The target is a polymerase nucleotidyl transferase domain-containing protein from a Flavobacteriales bacterium.

Target sequence: MIQIESYRTGIMQLCDKNKVIKKLYFFGSVLTPRFDAMSSDIDVLIETEDMIPEEKGENLIALWDGLEKLFNRKVDLLTENSLRNPFLKKEIEQTRKLIYDGQSKQVFI

Starting minibinder sequence: NNRYYEFFRDIIDSIGGSDGPSAKRVVGVLFIMVEEGRVDVDELRRIKRKYGNNKAAMIALYAFLKYMAGESDPKLARELEEIMDEVLPLIRQ

Modelled complex:
């Protein structure tokens, strides 16, 4: 299990400056005892603010790069629009944990 | 999205110089296409028109087109290859 609470300051610093983030969630193994701190990828879901594709993409890449540096491991960054499989979407909606809210500027860990 | 992780990391790491900021914006648009699972030929042509004078952006676009043509059904692959033929001279200038 990863102790995500120890990353609170790093998550705040990274997310506060990124204007694409409406809401950021963790899901999948990072929330479970099955998570392998040595080898597991971190699954992240983001709800994005509306913006032109170039700006949205630039901010998503900066977020992706920042998260991989913060957690020193691979991060799979999904957008809400990437959830086309209804079974996966339902599972994610039922198991996700809100980590950061861009409107309130709060970290929830 | 694991199958595209190394591809985009390699492209991002290769971008530099004065052309780099616009090339990173192009890579961002391409990243969204993969994340959302939909290759949009009209958007790819828009990128070529808007960023055609940015050599680093056109190198990134060419690499993406080549990668995605290998991953696509024959009809889409042919459309991507047509754009590759249009992009290649822009890289060589």
């Amino acid at each position: 299990m990863i102790q995500i609470e120890s990353y609170r300051t790093g998550i705040m610093q990274l997310c506060d400056k990124n204007k694409v983030i409406k809401k950021l969630y963790f899901f999948g193994s990072v929330l479970t005892p099955r998570f392998d701190a040595m080898s597991s990828d971190i699954d992240v879901l983001i709800e994005t603010e509306d913006m032109i594709p170039e700006e949205k993409g630039e901010n998503l890449i900066a977020l992706w790069d920042g998260l991989e540096k913060l957690f020193n491991r691979k991060v799979d960054l999904l957008t809400e629009n990437s959830l086309r499989n209804p079974f996966l979407k339902k599972e994610i909606e039922q198991t996700r944990k809100l980590i950061y809210d861009g409107q309130s500027k709060q970290v929830f860990i | 999205n694991n199958r595209y992780y190394e591809f985009f990391r390699d492209i991002i790491d290769s971008i530099g110089g004065s052309d780099g900021p616009s090339a990173k914006r192009v890579v961002g648009v391409l990243f969204i296409m993969v994340e959302e699972g939909r290759v949009d030929v009209d958007e790819l042509r828009r990128i070529k028109r808007k960023y055609g004078n940015n050599k680093a952006a056109m190198i990134a676009l060419y690499a993406f087109l080549k990668y995605m043509a290998g991953e696509s059904d024959p009809k889409l692959a042919r459309e991507l290859e047509e754009i590759m033929d249009e992009v290649l001279p822009l890289i060589r200038q």

All structures and binding outcomes described here are computed predictions, and none has been measured.

The first round puts arginine in place of Tyr5, in the binder's first helix, with no predicted effect on binding. The tyrosine lies against the target's Trp64. Arginine keeps that contact, reaches the target's Lys74 and forms a salt bridge with its Glu68. A new salt bridge need not be a net gain, since charged groups give up favorable interactions with water to form it. The starting design remains the current lead.

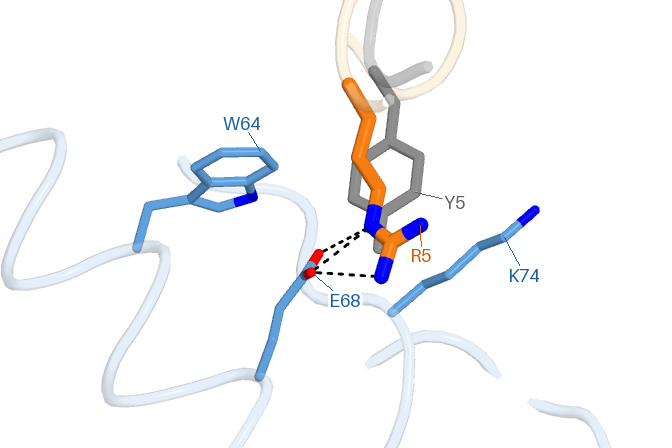
Arginine in place of Tyr5 beside the target's Trp64, Glu68 and Lys74, with the old side chain gray, the new one orange and target residues blue. These views use one predicted model apiece and draw its polar contacts as dashes; only those that persist from model to model count as bonds in the text.

The next round models leucine in place of Asn1, glycine in place of Arg9 and histidine in place of Tyr51, which together appear to impair binding severely. No reliable bound arrangement emerges. In the current lead, Asn1 only grazes the target, but Arg9 rests on the target's Trp64 and pairs with Asp65 and Glu68, while Tyr51 hydrogen-bonds to the target's Glu54. Glycine removes the whole arginine side chain and tends to destabilize helices. It is a plausible culprit, though the three substitutions cannot be separated.

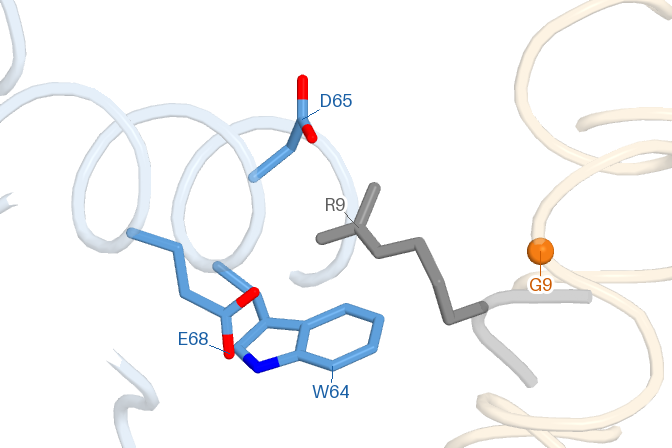
Glycine in place of Arg9, laid onto the earlier pose, with the target's Trp64, Asp65 and Glu68.

The binder is then changed by valine in place of Gly28, in its second helix. What follows is a large predicted impairment, with no dependable pose. Gly28 makes only faint contact with the target's Gly57, Glu58 and Ile61, but it faces the target helix at close range. The likely explanation is that there is no room for a branched side chain. A residue can matter because of the space it leaves empty.

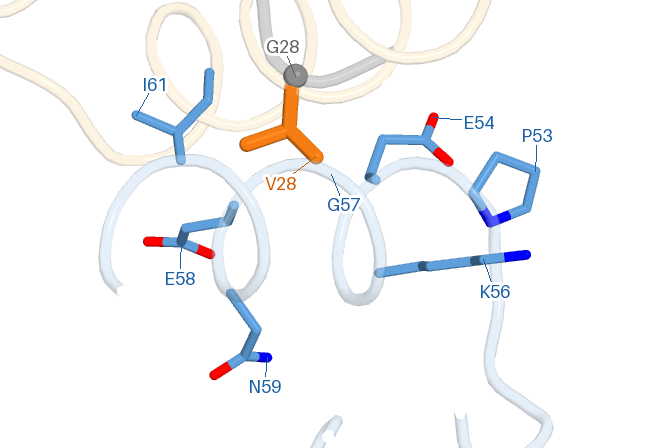
Valine in place of Gly28, laid onto the earlier pose, with nearby target residues including Gly57, Glu58 and Ile61.

Arginine in place of Tyr5 together with leucine in place of Ile32, when compared with the current lead, produces tighter predicted binding. Arg5 now pairs with both Glu68 and Asp76 on the target, although it lies near the like-charged Lys74. Position 32, in the second helix, shifts from the target's Lys56 and Gly57 to its Pro53 and Lys56. The binder's Phe31 gains contact with the target's Leu60, and its Glu36 loses a salt bridge to Lys56. Because arginine alone was neutral, the leucine probably makes the difference, by itself or in concert with it. Leucine branches farther from the backbone than isoleucine and may fit this surface more comfortably. Both substitutions are carried forward.

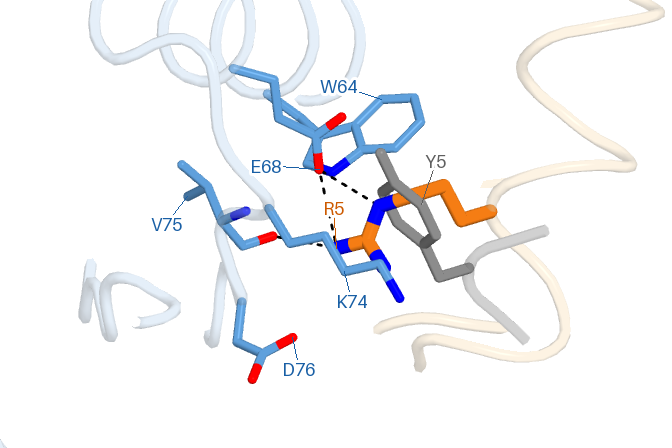
Arginine in place of Tyr5, with the target's Trp64, Glu68, Lys74, Val75 and Asp76.

Next come arginine in place of Phe8, valine in place of Arg25 and tyrosine in place of Leu32. Predicted affinity is much worse, and the complex cannot be modeled with confidence. Phe8 lies at the edge of the target's Ile61, Arg25 contacts its Glu54 and Glu58, and Leu32 meets its Pro53 and Lys56. The variant puts a charge near a hydrophobic patch, removes a salt bridge and adds a bulky ring where leucine fitted. Any of these could contribute.

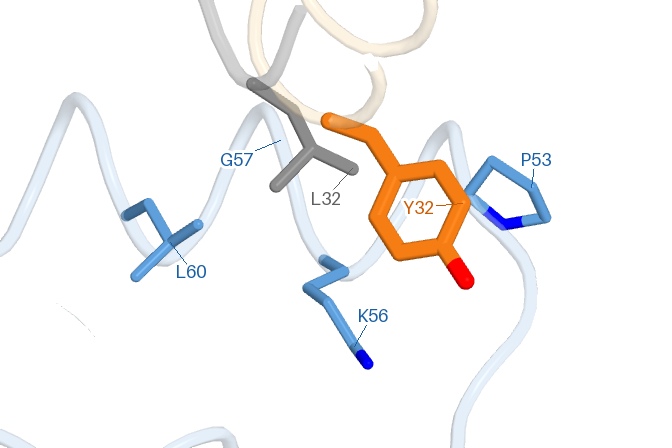
Tyrosine in place of Leu32, with the target's Pro53, Lys56, Gly57 and Leu60.

Glutamine in place of Phe31, in the second helix, is predicted to be strongly unfavorable. The phenylalanine ring sits against the target's Leu60, Ile61 and Trp64. Glutamine holds no lasting contact, and the binder adopts a different pose. Since this is a single substitution, it is good evidence that Phe31 anchors the complex, probably by covering nonpolar surface that a polar amide serves poorly.

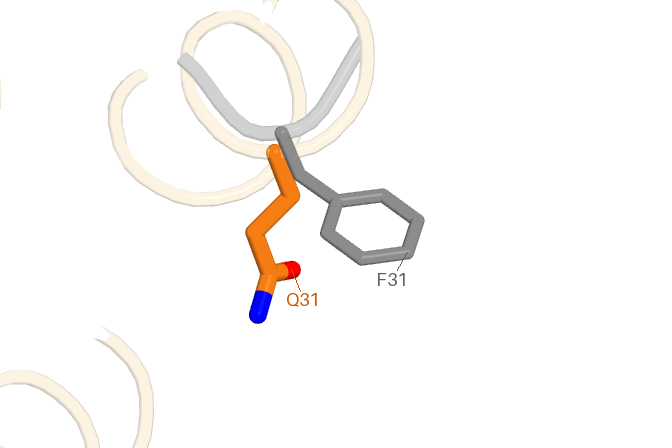
Glutamine in place of Phe31, with the old binder laid onto the new pose and no target residue close enough to draw.

Modeled next are threonine in place of Val27 and tryptophan in place of Arg38, and they appear to impair binding. Both valine and threonine just brush the target's Ile61 from the second helix. In the following loop, Arg38 lies near the target's Arg84, and tryptophan removes that like-charge pairing without finding a stable contact of its own. The contacts do not explain the loss.

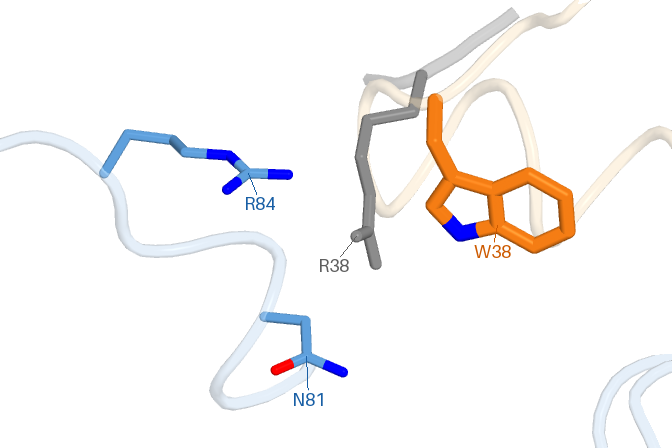
Tryptophan in place of Arg38, with the target's Asn81 and Arg84.

The binder is changed by alanine in place of Val29, and the predicted consequence is enhanced binding. This second-helix position meets the target's Pro53 and Glu54 with either side chain. Elsewhere, the binder's Glu36 comes to rest on the target's Thr79, and Arg5 trades its contacts with Glu68 and Lys74 for a hydrogen bond to the backbone of the target's Leu77. Alanine is smaller than valine and better suited to a helix, so it may let the helix settle more easily against the target. This variant becomes the current lead.

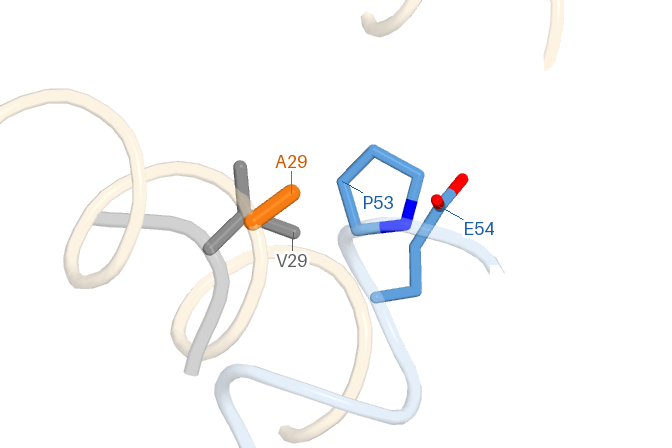
Alanine in place of Val29, with the target's Pro53 and Glu54.

Phenylalanine in place of Leu32, compared with the current lead, gives much looser predicted binding. The ring keeps the contacts with the target's Pro53 and Lys56 and even adds Leu60, but the binder's Glu36 loses its contact with the target's Thr79. The ring probably takes more room than the site offers and displaces the neighboring turn of helix. Touching more of the target does not guarantee a better fit.

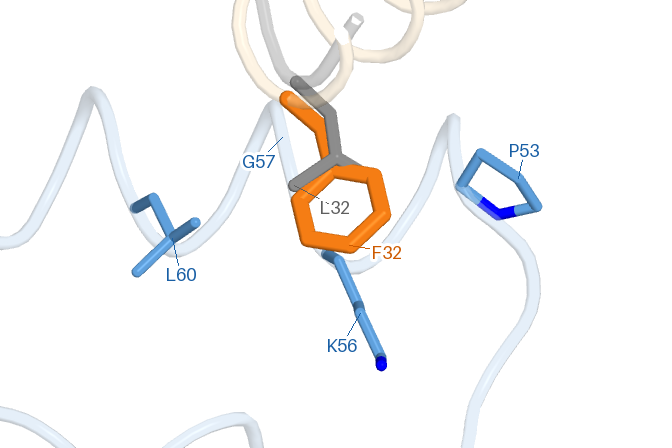
Phenylalanine in place of Leu32, with the target's Pro53, Lys56, Gly57 and Leu60.

The following round has methionine in place of Arg25, serine in place of Glu36 and arginine in place of Lys50. Expected affinity worsens sharply. Positions 25 and 50 keep their contacts with the target's Glu54, including the salt bridge from position 50. The clearest change is at the end of the second helix, where Glu36 hydrogen-bonds to the target's Thr79 and lies against Asn81. Serine is too short to do the same and only skims the target's Asn81 and Arg84. That makes it the leading suspect, although losing the positive charge at position 25 could also matter.

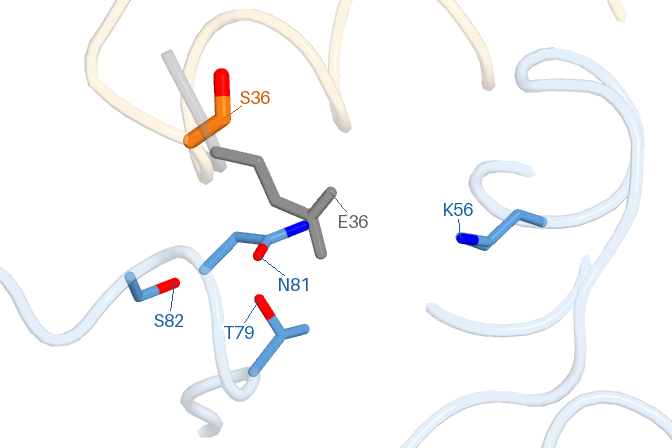
Serine in place of Glu36, with the target's Lys56, Thr79, Asn81 and Ser82.

Aspartate in place of Glu6, phenylalanine in place of Lys24 and methionine in place of Glu43 are, as a group, predicted to be very unfavorable. All three original residues are at the fringe of the interface. Asp6 makes no lasting contact, Phe24 spreads over the target's Glu58, Ile61 and Ala62, and Met43 meets its Glu54. Meanwhile the binder's Ala29 loses the target's Pro53, and its Glu36 loses Thr79. The added bulk may shift the second helix out of position while placing nonpolar groups against acidic ones.

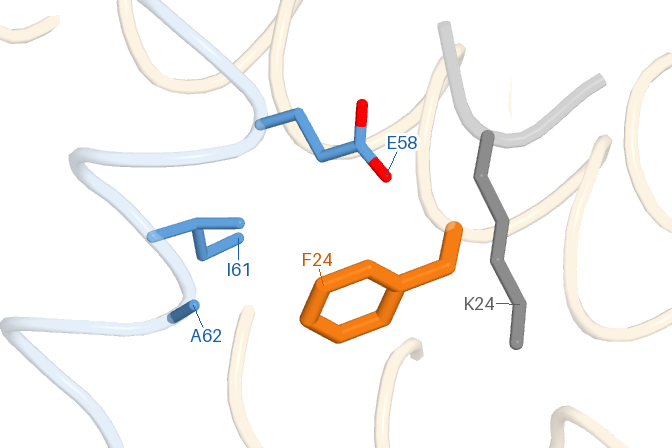
Phenylalanine in place of Lys24, with the target's Glu58, Ile61 and Ala62.

The next model has lysine in place of Glu71, which appears to leave binding unaffected. The position is in the binder's fourth helix, and neither residue makes sustained contact with the target. Even a charge reversal seems to matter little here, and the current lead is unchanged.

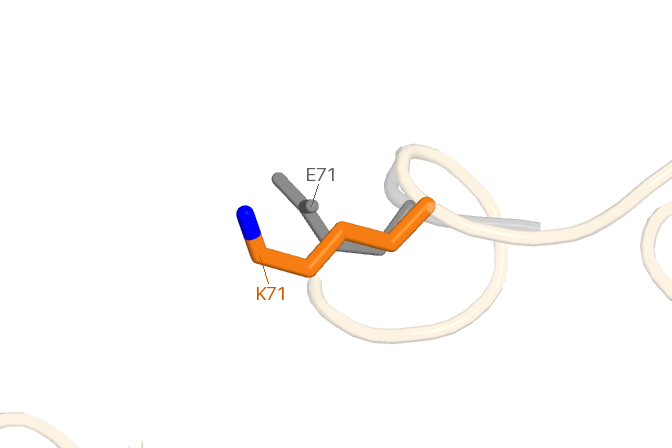
Lysine in place of Glu71, with no target residue close enough to draw.

The binder then receives glycine in place of Arg5 and arginine in place of Leu32. A large impairment is predicted. Arg5 had engaged the target's Trp64, Asp76 and Leu77 backbone, and Leu32 its Pro53 and Lys56. Neither replacement keeps a stable contact, and the pose changes. Glycine has no side chain to span the gap, while arginine would bring a positive charge toward the target's Lys56. Their shares of the loss are unknown.

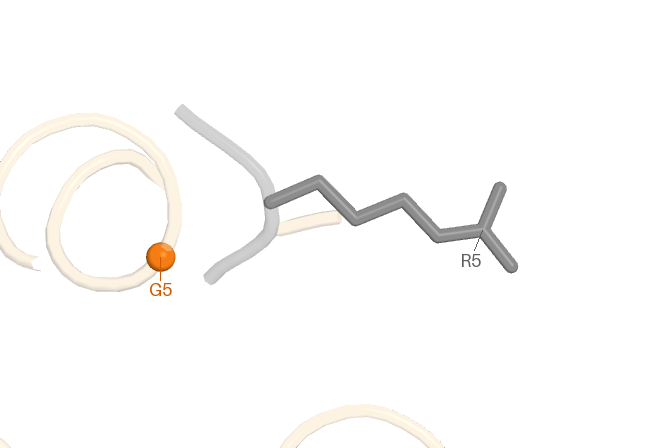
Glycine in place of Arg5, with the old binder laid onto the new pose and no target residue close enough to draw.

Asparagine in place of Asp19, proline in place of Lys24 and valine in place of Glu35 produce tighter modeled binding than the current lead. Position 19, in a loop, stays clear of the target, and position 24 still only brushes its Glu58. Glu35, late in the second helix, had hardly reached the target's Leu77 and Ser82. Val35 nestles against Leu77 and Leu78, and its backbone hydrogen-bonds to Ser82. The binder's Phe31 also regains the target's Trp64, and Arg5 recovers its salt bridge to Glu68. Exchanging a charge for a nonpolar group beside two leucines is the most visible explanation, but none of the three is tested alone. All are carried forward.

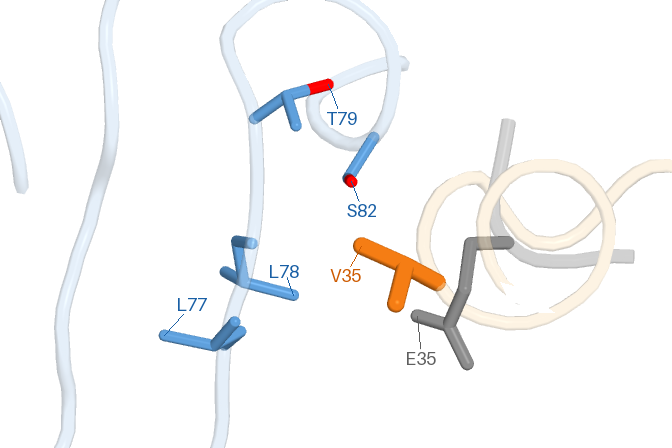
Valine in place of Glu35, with the target's Leu77, Leu78, Thr79 and Ser82.

Another round brings glutamate in place of Arg5, lysine in place of Glu36 and tyrosine in place of Arg46. Predicted affinity falls steeply, and no convincing pose is found. Glu5 would face the target's acidic Glu68 and Asp76. Lys36 cannot accept hydrogen bonds as glutamate can beside the target's Thr79 and Asn81. Tyr46, in the third helix, gives up a salt bridge to the target's Glu54. Three polar sites are disturbed at once, so none can be singled out.

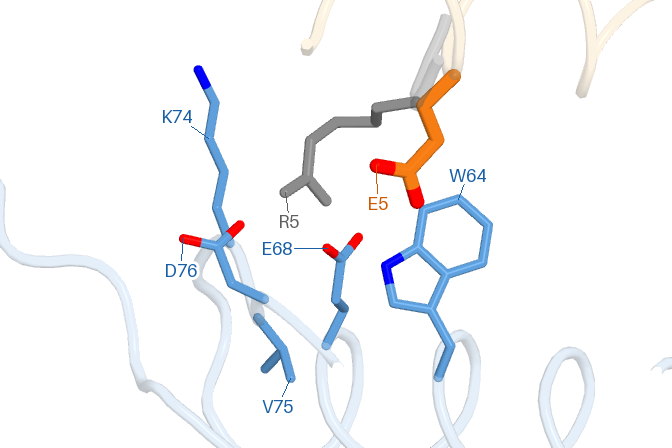
Glutamate in place of Arg5, laid onto the earlier pose, with the target's Trp64, Glu68, Lys74, Val75 and Asp76.

Serine in place of Asn1, glutamine in place of Arg5 and serine in place of Gly20 have no predicted net effect. The two loop positions make little or no contact before or after. Gln5 loses arginine's salt bridges but still lies on the target's Trp64 and hydrogen-bonds to Asp76 and the Val75 backbone. It also avoids a like charge near the target's Lys74. This suggests that reach and hydrogen bonding can stand in for positive charge here. The current lead stays.

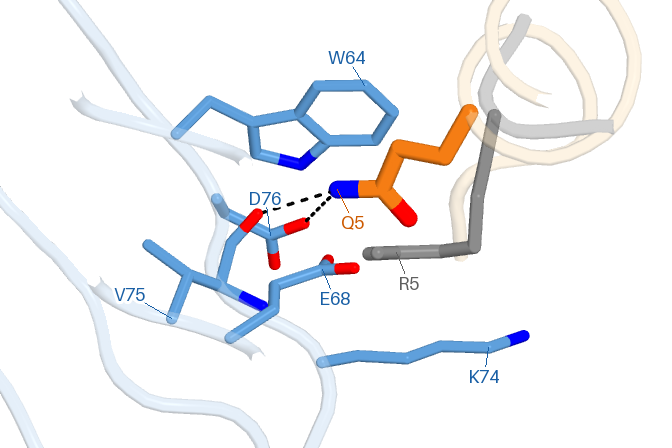
Glutamine in place of Arg5, with the target's Trp64, Glu68, Lys74, Val75 and Asp76.

Serine in place of Asn1, modeled on its own, appears to leave binding as it was. Asparagine only grazes the target's Asp76, and serine makes no persistent contact. The binder's N-terminal residue seems to contribute little, and the substitution is not kept.

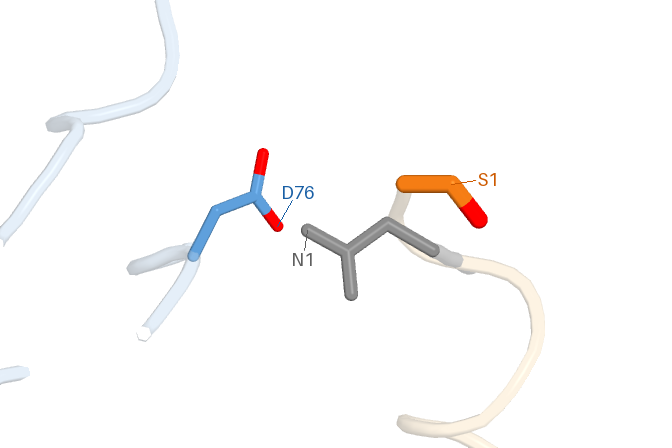
Serine in place of Asn1, with the target's Asp76.

The binder is changed by tryptophan in place of Phe31, threonine in place of Leu32 and leucine in place of Glu36. What follows is a severe predicted impairment, with no trustworthy pose. Tryptophan may be too large for the space by the target's Leu60, Ile61 and Trp64. Threonine offers less nonpolar surface to its Pro53 and Lys56, and leucine's side chain cannot hydrogen-bond to its Thr79 or Asn81. Each is a reasonable cause, and the round does not distinguish them.

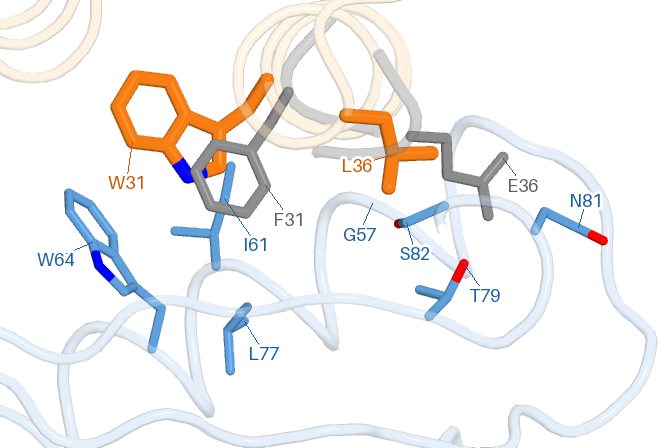
Leucine in place of Glu36 and tryptophan in place of Phe31, laid onto the earlier pose, with target residues including Ile61, Trp64, Thr79 and Asn81.

The best design overall is the current lead, which differs from the start by carrying Arg5, Asn19, Pro24, Ala29, Leu32 and Val35. It is predicted to bind far better than the starting design, through a confidently modeled interface.

Final sequence: NNRYREFFRDIIDSIGGSNGPSAPRVVGALFLMVVEGRVDVDELRRIKRKYGNNKAAMIALYAFLKYMAGESDPKLARELEEIMDEVLPLIRQ

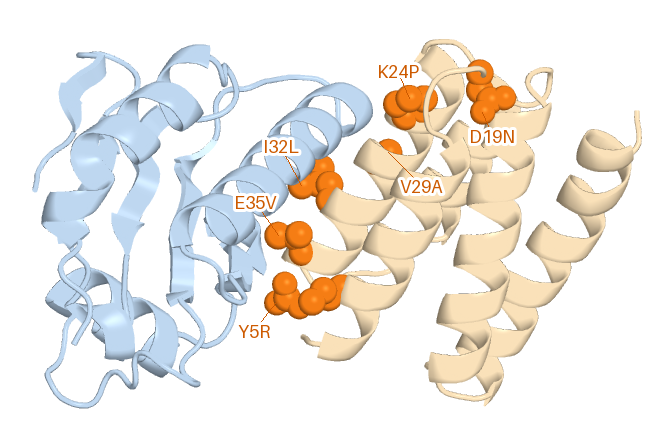
The whole final complex, with the target pale blue, the binder pale orange and the side chains that differ from the start as orange spheres.

The predictions favor a binder whose second helix fits closely against this target. That means glycine at position 28, a small residue such as alanine at 29, phenylalanine at 31 over the target's Leu60, Ile61 and Trp64, and leucine at 32 against its Pro53 and Lys56. Valine at 35 appears to suit the target's Leu77 and Leu78, and glutamate at 36 its Thr79 and Asn81, though both are tested only alongside other substitutions.

Around this core, the favored design keeps the binder's Arg9 by the target's Asp65 and Glu68, and the binder's Arg46, Lys50 and Tyr51 around the target's Glu54. Position 5 accepts tyrosine, arginine or glutamine, all able to reach the target's Trp64. The predictions argue most directly against added bulk at 28, an aromatic ring at 32 and a polar residue at 31. Less directly, they discourage stripping or reversing the charges that face the target's acidic residues, or giving up the hydrogen bonds of the binder's Glu36.